# Tuning a minibinder against a Mesoplasma DnaD N-terminal domain-containing protein

Target sequence: MLIELLAKGLISKHKLLLENYKKISMNENQVMIVLLTMQFSDENKKMITPLKLSKFMNISIDTIEVELQDLVDKRLVKIKPKEIDFSQLFLKIVLLIENESLKKGETYFIQTIEKEIGWKFTIPQIEEIKDLLQNSISRQQVLDILYKHQISDYDTFLKLIGKYSNKIEKSLKFNWLEN

Starting binder: VDALEAAVDAALDRGNYPGAQYLYRYLRRYLEAADDADDDDDDDDDYTNQVAYLYFRIMFFIRRRRRR

Here is the predicted structure of the unmutated complex.
Amino acid sequence: MLIELLAKGLISKHKLLLENYKKISMNENQVMIVLLTMQFSDENKKMITPLKLSKFMNISIDTIEVELQDLVDKRLVKIKPKEIDFSQLFLKIVLLIENESLKKGETYFIQTIEKEIGWKFTIPQIEEIKDLLQNSISRQQVLDILYKHQISDYDTFLKLIGKYSNKIEKSLKFNWLEN
Amino acid sequence: VDALEAAVDAALDRGNYPGAQYLYRYLRRYLEAADDADDDDDDDDDYTNQVAYLYFRIMFFIRRRRRR
Repeated sequence: MLIELLAKGLISKHKLLLENYKKISMNENQVMIVLLTMQFSDENKKMITPLKLSKFMNISIDTIEVELQDLVDKRLVKIKPKEIDFSQLFLKIVLLIENESLKKGETYFIQTIEKEIGWKFTIPQIEEIKDLLQNSISRQQVLDILYKHQISDYDTFLKLIGKYSNKIEKSLKFNWLEN
Repeated sequence: VDALEAAVDAALDRGNYPGAQYLYRYLRRYLEAADDADDDDDDDDDYTNQVAYLYFRIMFFIRRRRRR
């Protein structure tokens, strides 16, 4: 979804980078290197070097080389014979944002469960539910459980989850059953 | 360009650090001169891009050795 919007030019690469660079272990010098390189690459076909970048930055050519080496070592930037390729950088940012959105939606869904059952899960219980939602049960199945049952404690909730998961695979066994 | 590429390849393949340092300084001076000229000859852009790529290859080799 977000990848498609980026490819269509509907999302600002500048905005994505500026809002997310700390999450992918970039520093401010590296952000400026990427932004300047993208701007100069749009304006001509000449490959951008640290020598040109140093004319627009308050750091030495040597420092720019070190920062650029770090970006290459982190696989955020790839130097090709005719271009500097930033596609991996933006792919990593997009995947990070999409994962954060999924985690936010997951947290909100768990809070919705707590509202329906009338009591709160502990932190370890929340983490277990997140794992179950990724691996064993869908959100719709959980909603079906909540609709059909009055759930007064966590052990009952887990037993019901196990029952709904096992309808698809009768031989599947879970450690939380009976123990 | 071919002779320069061969020299870079040889230095990198043999791990010739003094040779790589010489090539690094040469390539930086060349690119600095090309950048200052601000020339609009499109045919030379491909040559300059090839030199820039050789510069990056040598620069990464030198910087990796310094970090070891």

The target was a DnaD N-terminal domain-containing protein from Mesoplasma, and the binder was a helical design of 68 residues. The site on the target combined hydrophobic residues, including Met47, Pro50, Leu51, Leu68, Val72 and Ile79, with the basic Lys45, Lys46, Lys52 and Lys55 and the acidic Asp62, Glu65 and Asp73. The binder met this surface with its second and third helices.

Every structure and binding outcome here is a prediction, with no laboratory measurement behind it. Each step mutated the current lead, meaning the best binder so far, beginning with the starting design.

## Step 1: R64N

R64N, in helix 3, was predicted to be harmless. Arg64 had formed a salt bridge with the target's Asp73, whereas the shorter, neutral asparagine hydrogen-bonded to the target's Gln69. One polar contact may have made up for the other, and the starting design remained the current lead.

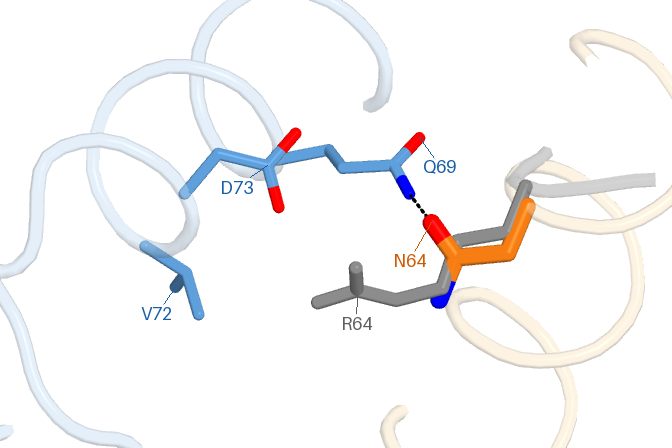
R64N near the target's Gln69, Val72 and Asp73, with the old side chain in gray, the new one in orange and target residues in blue. Here and below, any dashes link polar atoms that lie close in one sampled model; the text goes by what most predictions agree on, which may be fewer bonds.

## Step 2: L12I and R63K

Together, L12I and R63K scored about level with the current lead and were not kept. Position 12, in helix 1, had no lasting contact with the target in either form. In helix 3, Lys63 preserved arginine's packing against the target's Glu65 and Val66 and its salt bridge to Glu65, but lost the bridge to Asp62, which therefore seemed dispensable.

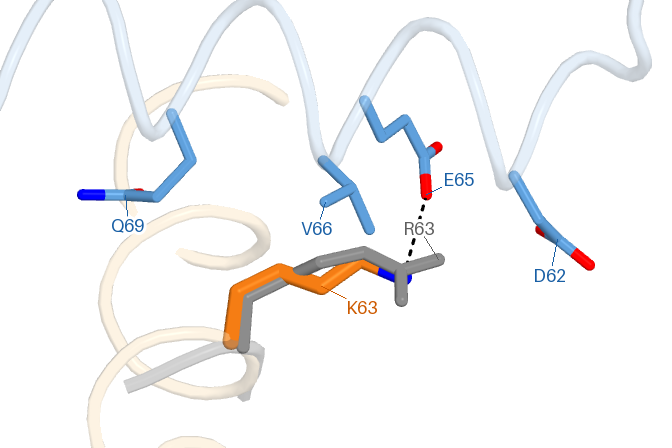
R63K beside the target's Asp62, Glu65, Val66 and Gln69.

## Step 3: F56R

F56R came out far behind in the prediction and was discarded. Phe56, in helix 3, had nestled among the target's Met47, Pro50, Leu68 and Ile79. The mutant could not be placed reliably on the target, so its contacts are unknown. A likely cause is the cost of burying a charged group among hydrophobic side chains.

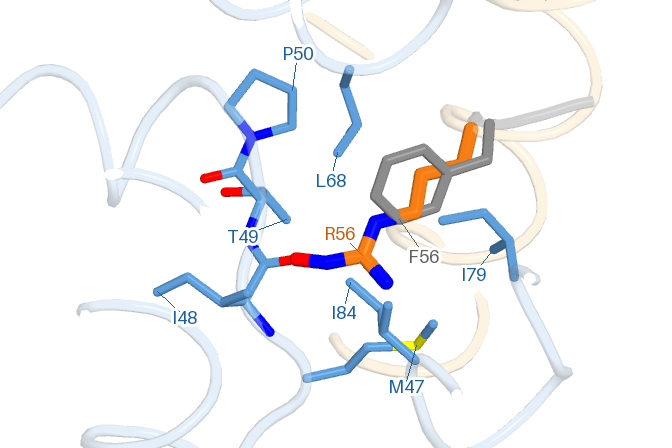
F56R among target residues including Met47, Pro50, Leu68 and Ile79.

## Step 4: D36E and R67K

The pair D36E and R67K made little difference to predicted binding, leaving the current lead in place. In helix 2, Asp36 had formed a salt bridge with the target's Lys55, which Glu36 only grazed. In helix 3, Lys67 kept arginine's bridge to the target's Asp73. A new bridge between the binder's Asp45 and the target's Lys46 may have offset the loss.

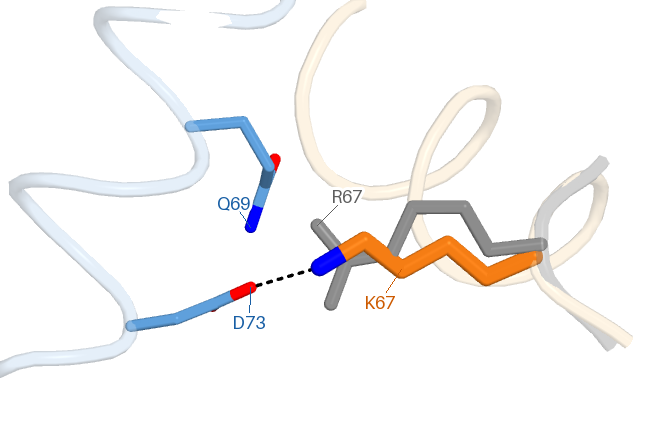
R67K with the target's Gln69 and Asp73.

## Step 5: V8I and F60Q

Combining V8I with F60Q was computed to be roughly neutral, and neither was carried forward. Position 8, in helix 1, made no persistent target contact before or after. Phe60, in helix 3, had rested against the target's Gln69, Val72 and Ile79, while glutamine reached only Gln69. The binder's Phe56 and Arg63 gained packing against the target's Thr49 and Gln69, respectively. An aromatic ring at position 60 appeared optional.

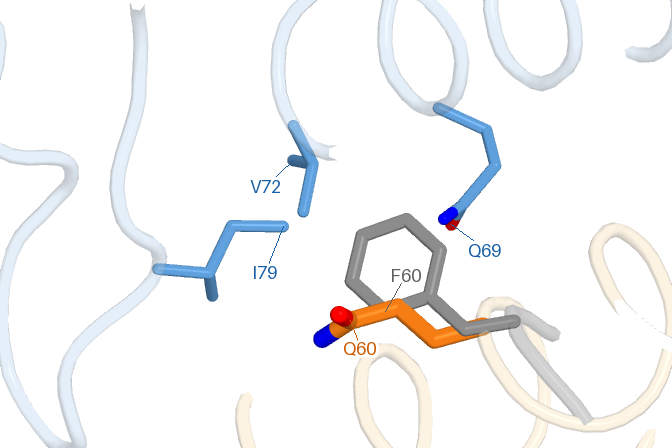
F60Q facing the target's Gln69, Val72 and Ile79.

## Step 6: E32V and F56I

E32V with F56I was predicted to weaken binding sharply, so the pair was dropped. Glu32, in helix 2, had leaned on the target's Leu51, and Phe56 had occupied the hydrophobic patch. No dependable bound arrangement emerged for the mutant. Isoleucine is hydrophobic, but its smaller, branched shape may not fill the space of a flat ring. The mutation at position 32 could also have contributed.

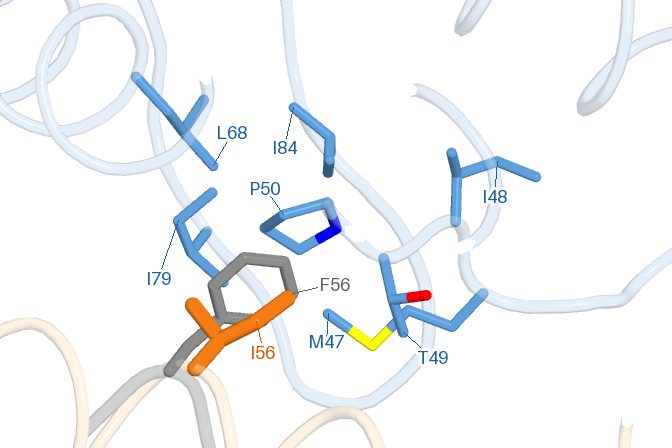
F56I surrounded by target residues including Met47, Pro50, Leu68, Ile79 and Ile84.

## Step 7: E32W and F56H

The design carrying E32W and F56H scored below the current lead and was set aside. Trp32 kept the contact with the target's Leu51 and extended to Lys55. His56 touched the target's Met47, Thr49 and Ile79 but no longer Pro50 or Leu68.

Nearby, the binder's Tyr55 and Phe60 picked up the target's Thr49 and Leu68, respectively, while the binder's Asn49 stopped packing against the target's Met47. A smaller, more polar ring plausibly suited the patch less well, although the two mutations were not tested separately.

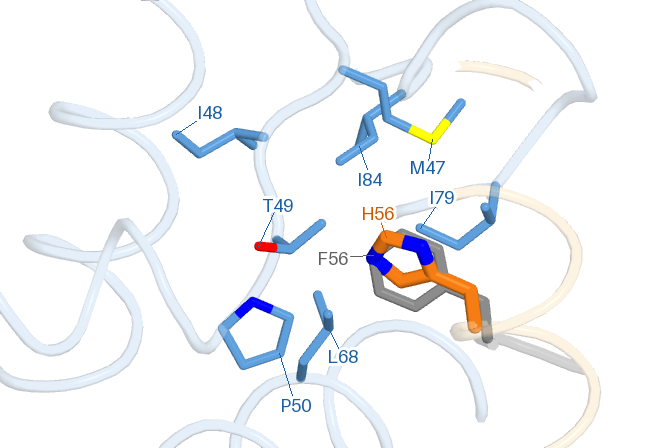
F56H with target residues including Met47, Thr49, Pro50, Leu68 and Ile79.

## Step 8: M59H

M59H was computed to be strongly unfavorable and was not kept. Met59, in helix 3, had lain against the target's Glu65, which also received hydrogen bonds or salt bridges from the binder's Tyr24, Arg28, Tyr55 and Arg63. The mutant gave no trustworthy model of the complex. Perhaps a slim, flexible methionine fitted beside this polar network where a rigid ring could not.

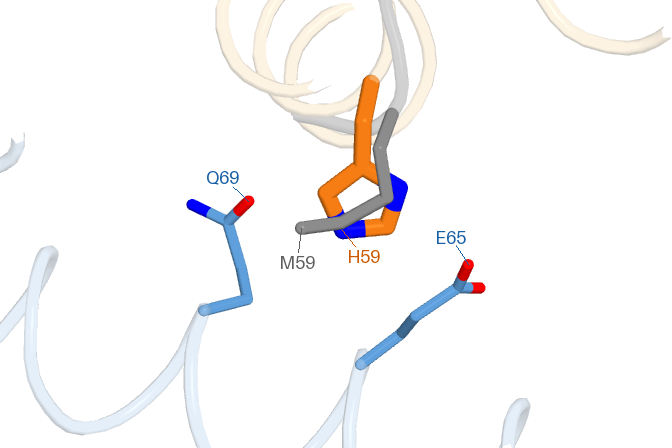
M59H next to the target's Glu65 and Gln69.

## Step 9: D35L

D35L was predicted to strengthen binding, and this design became the current lead. Asp35, in helix 2, had formed a salt bridge with the target's Lys55. Leucine instead packed against the target's Leu51, Lys52 and Lys55, and the binder's Asp45 gained a bridge to the target's Lys46.

Lysine carries its charge at the end of a long hydrocarbon chain. Those chains and the neighboring leucine probably offered a nonpolar surface worth more than the original charge pair.

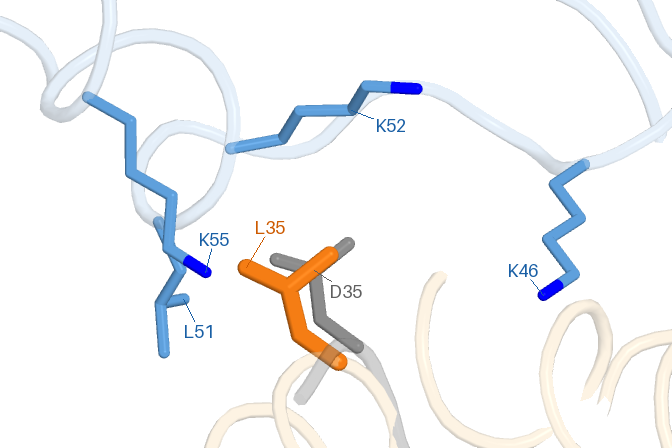
D35L alongside the target's Lys46, Leu51, Lys52 and Lys55.

## Step 10: R67Q

With R67Q, the prediction came out about even, and the current lead stood. Arg67's salt bridge to the target's Asp73 gave way to a faint contact with the target's Gln69. The bridge from the binder's Asp45 to the target's Lys46 also disappeared, suggesting that neither charge pair was essential.

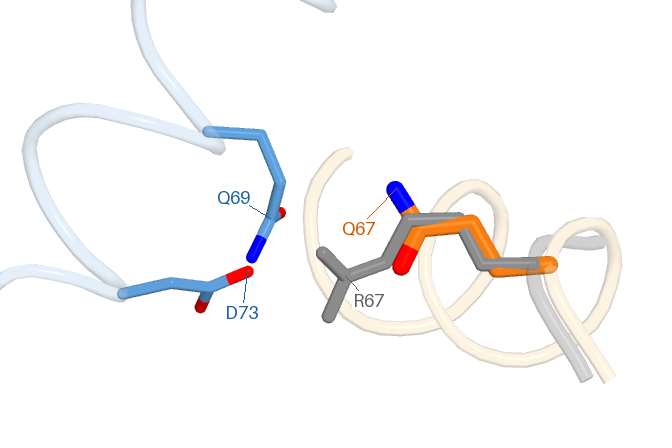
R67Q near the target's Gln69 and Asp73.

## Step 11: L31Y and M59R

L31Y plus M59R scored far below the current lead and went no further. Leu31, in helix 2, had only brushed the target's Thr49 and Leu51, while Met59 had packed against the target's Glu65. The mutant's placement was too uncertain to read contacts from. Arginine might look like a natural partner for glutamate, but the result fits step 8 in suggesting a need for methionine's shape and neutrality. The bulkier Tyr31 may share the blame.

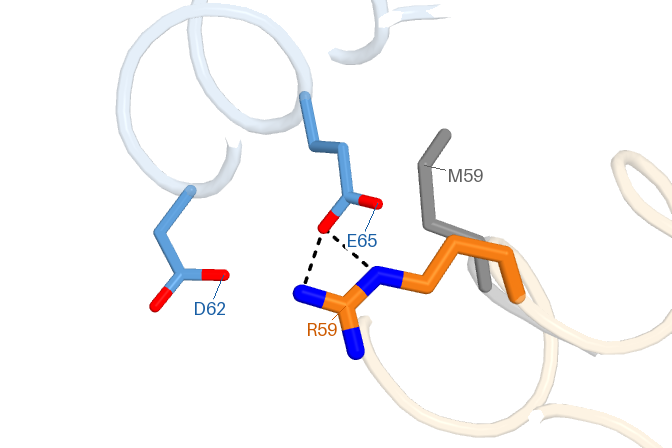
M59R beside the target's Asp62 and Glu65.

## Step 12: D39S and D45V

D39S and D45V came out ahead in the prediction, and both joined D35L in the current lead. Asp39, in the loop before helix 3, had made no stable target contact, whereas Ser39 formed a backbone hydrogen bond with the target's Lys46. In helix 3, Asp45 had both packed against and formed a salt bridge with that lysine. Val45 gave up the bridge and packed against the target's Lys45 and Lys46.

The binder's Asp40 took over the charge pairing with the target's Lys46. Thinning out a crowded run of aspartates may have let the loop settle against the target, but neither mutation can be credited alone.

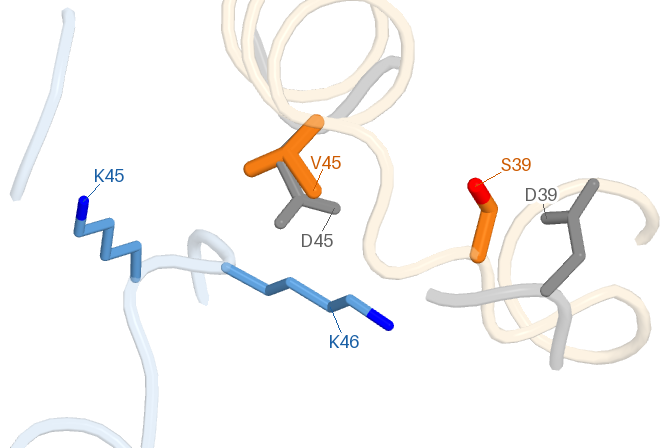
D45V and D39S with the target's Lys45 and Lys46.

## Step 13: E32R and F60L

E32R together with F60L was predicted to be helpful, and both entered the current lead. Arg32 lay against the target's Leu51, as glutamate had. Leu60 retained phenylalanine's contacts with the target's Gln69 and Val72 but not Ile79. The binder's Arg64 gained packing against the target's Gln69, while its Arg28 lost contact with the target's Leu51. These shifts do not clearly explain the gain or show which mutation produced it.

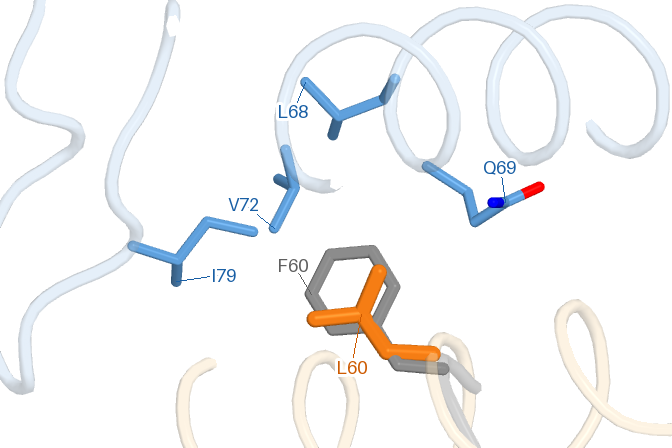
F60L facing the target's Leu68, Gln69, Val72 and Ile79.

## Step 14: L60Y and R67D

Pairing L60Y with R67D was predicted to be harmful, so the current lead was unchanged. Tyr60 kept leucine's contacts with the target's Gln69 and Val72, and added packing and a hydrogen bond to Asp73. Asp67 traded arginine's bridge to the target's Asp73 for a hydrogen bond to Gln69, against which the binder's Arg64 no longer packed.

Losing that bridge had been tolerated in step 10. The trouble here may instead have been a negative charge near an acidic surface, the bulk of tyrosine, or both.

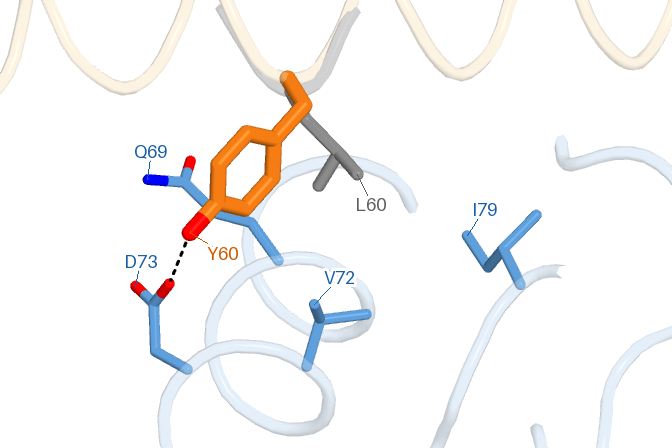
L60Y near the target's Gln69, Val72, Asp73 and Ile79.

## Step 15: V1I

V1I left predicted binding essentially unchanged and was not adopted. Neither valine nor isoleucine at the binder's N-terminus held any steady contact with the target, so the extra carbon presumably had nothing to add.

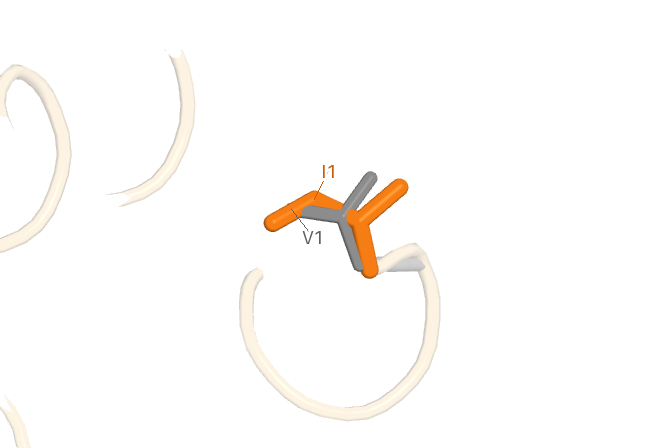
V1I, with no target residue close enough to be drawn.

## Step 16: E5R

E5R scored on a par with the current lead, which stayed as it was. The mutation reversed a charge in helix 1, but neither side chain consistently engaged the target, which probably explains the lack of effect.

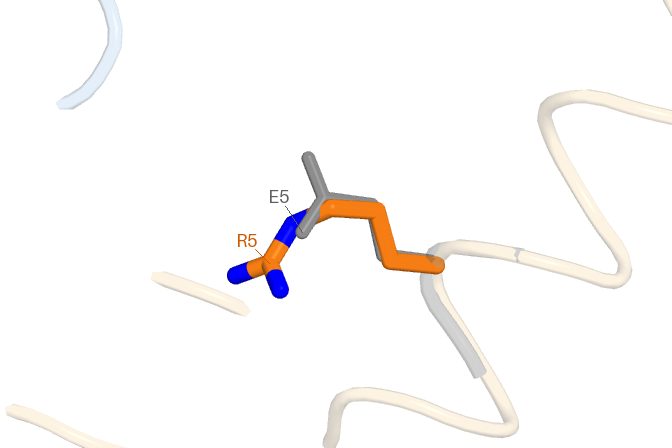
E5R, with no target residue near enough to appear.

## The final design

Best sequence overall: VDALEAAVDAALDRGNYPGAQYLYRYLRRYLRAALDADSDDDDDVDYTNQVAYLYFRIMLFIRRRRRR

This design, reached at step 13, carried E32R, D35L, D39S, D45V and F60L. It came out far ahead of the starting binder in the prediction, and its interface was modelled with confidence.

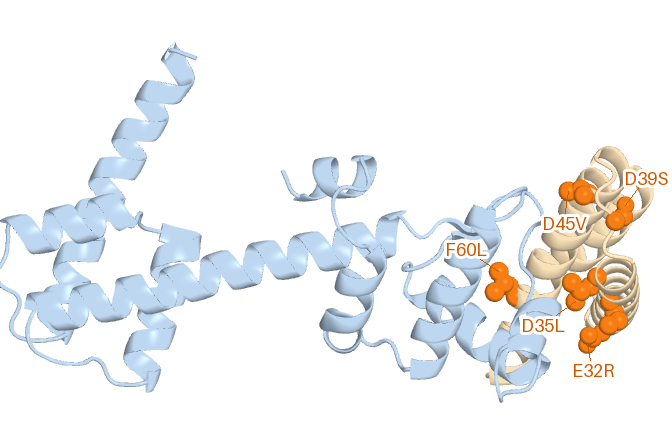
The whole final complex, with the target in pale blue, the binder in pale orange and the side chains that differ from the start as orange spheres.

## What this target wants from a binder

The predictions favor a core built on the binder's Phe56, set among the target's Met47, Pro50, Leu68, Ile79 and Ile84, and on the binder's Met59, beside the target's Glu65. Around that core, the binder's Tyr24, Arg28 and Tyr55 supplied polar partners for the same glutamate, Asn49 hydrogen-bonded to the target's backbone, and Ala52 and Tyr53 added packing. These supporting positions were never mutated, so their importance is inferred from contacts alone.

Near the target's lysines, the predictions favor nonpolar packing: leucine at binder position 35, and valine at 45 together with serine at 39. The binder's Asp38 and Asp40 still provided charge partners for the target's Lys46. Leucine at binder position 60 was favored in combination with arginine at 32. The binder's Arg63, Arg64 and Arg67 complemented the target's acidic residues, though each tolerated a basic or neutral polar replacement.

The main thing to avoid, on these predictions, is disturbing the binder's Phe56 or Met59, since every design that replaced either fell behind. Tyrosine at 60 combined with aspartate at 67 was also disfavored, and mutations in helix 1 or at the N-terminus brought no predicted gain.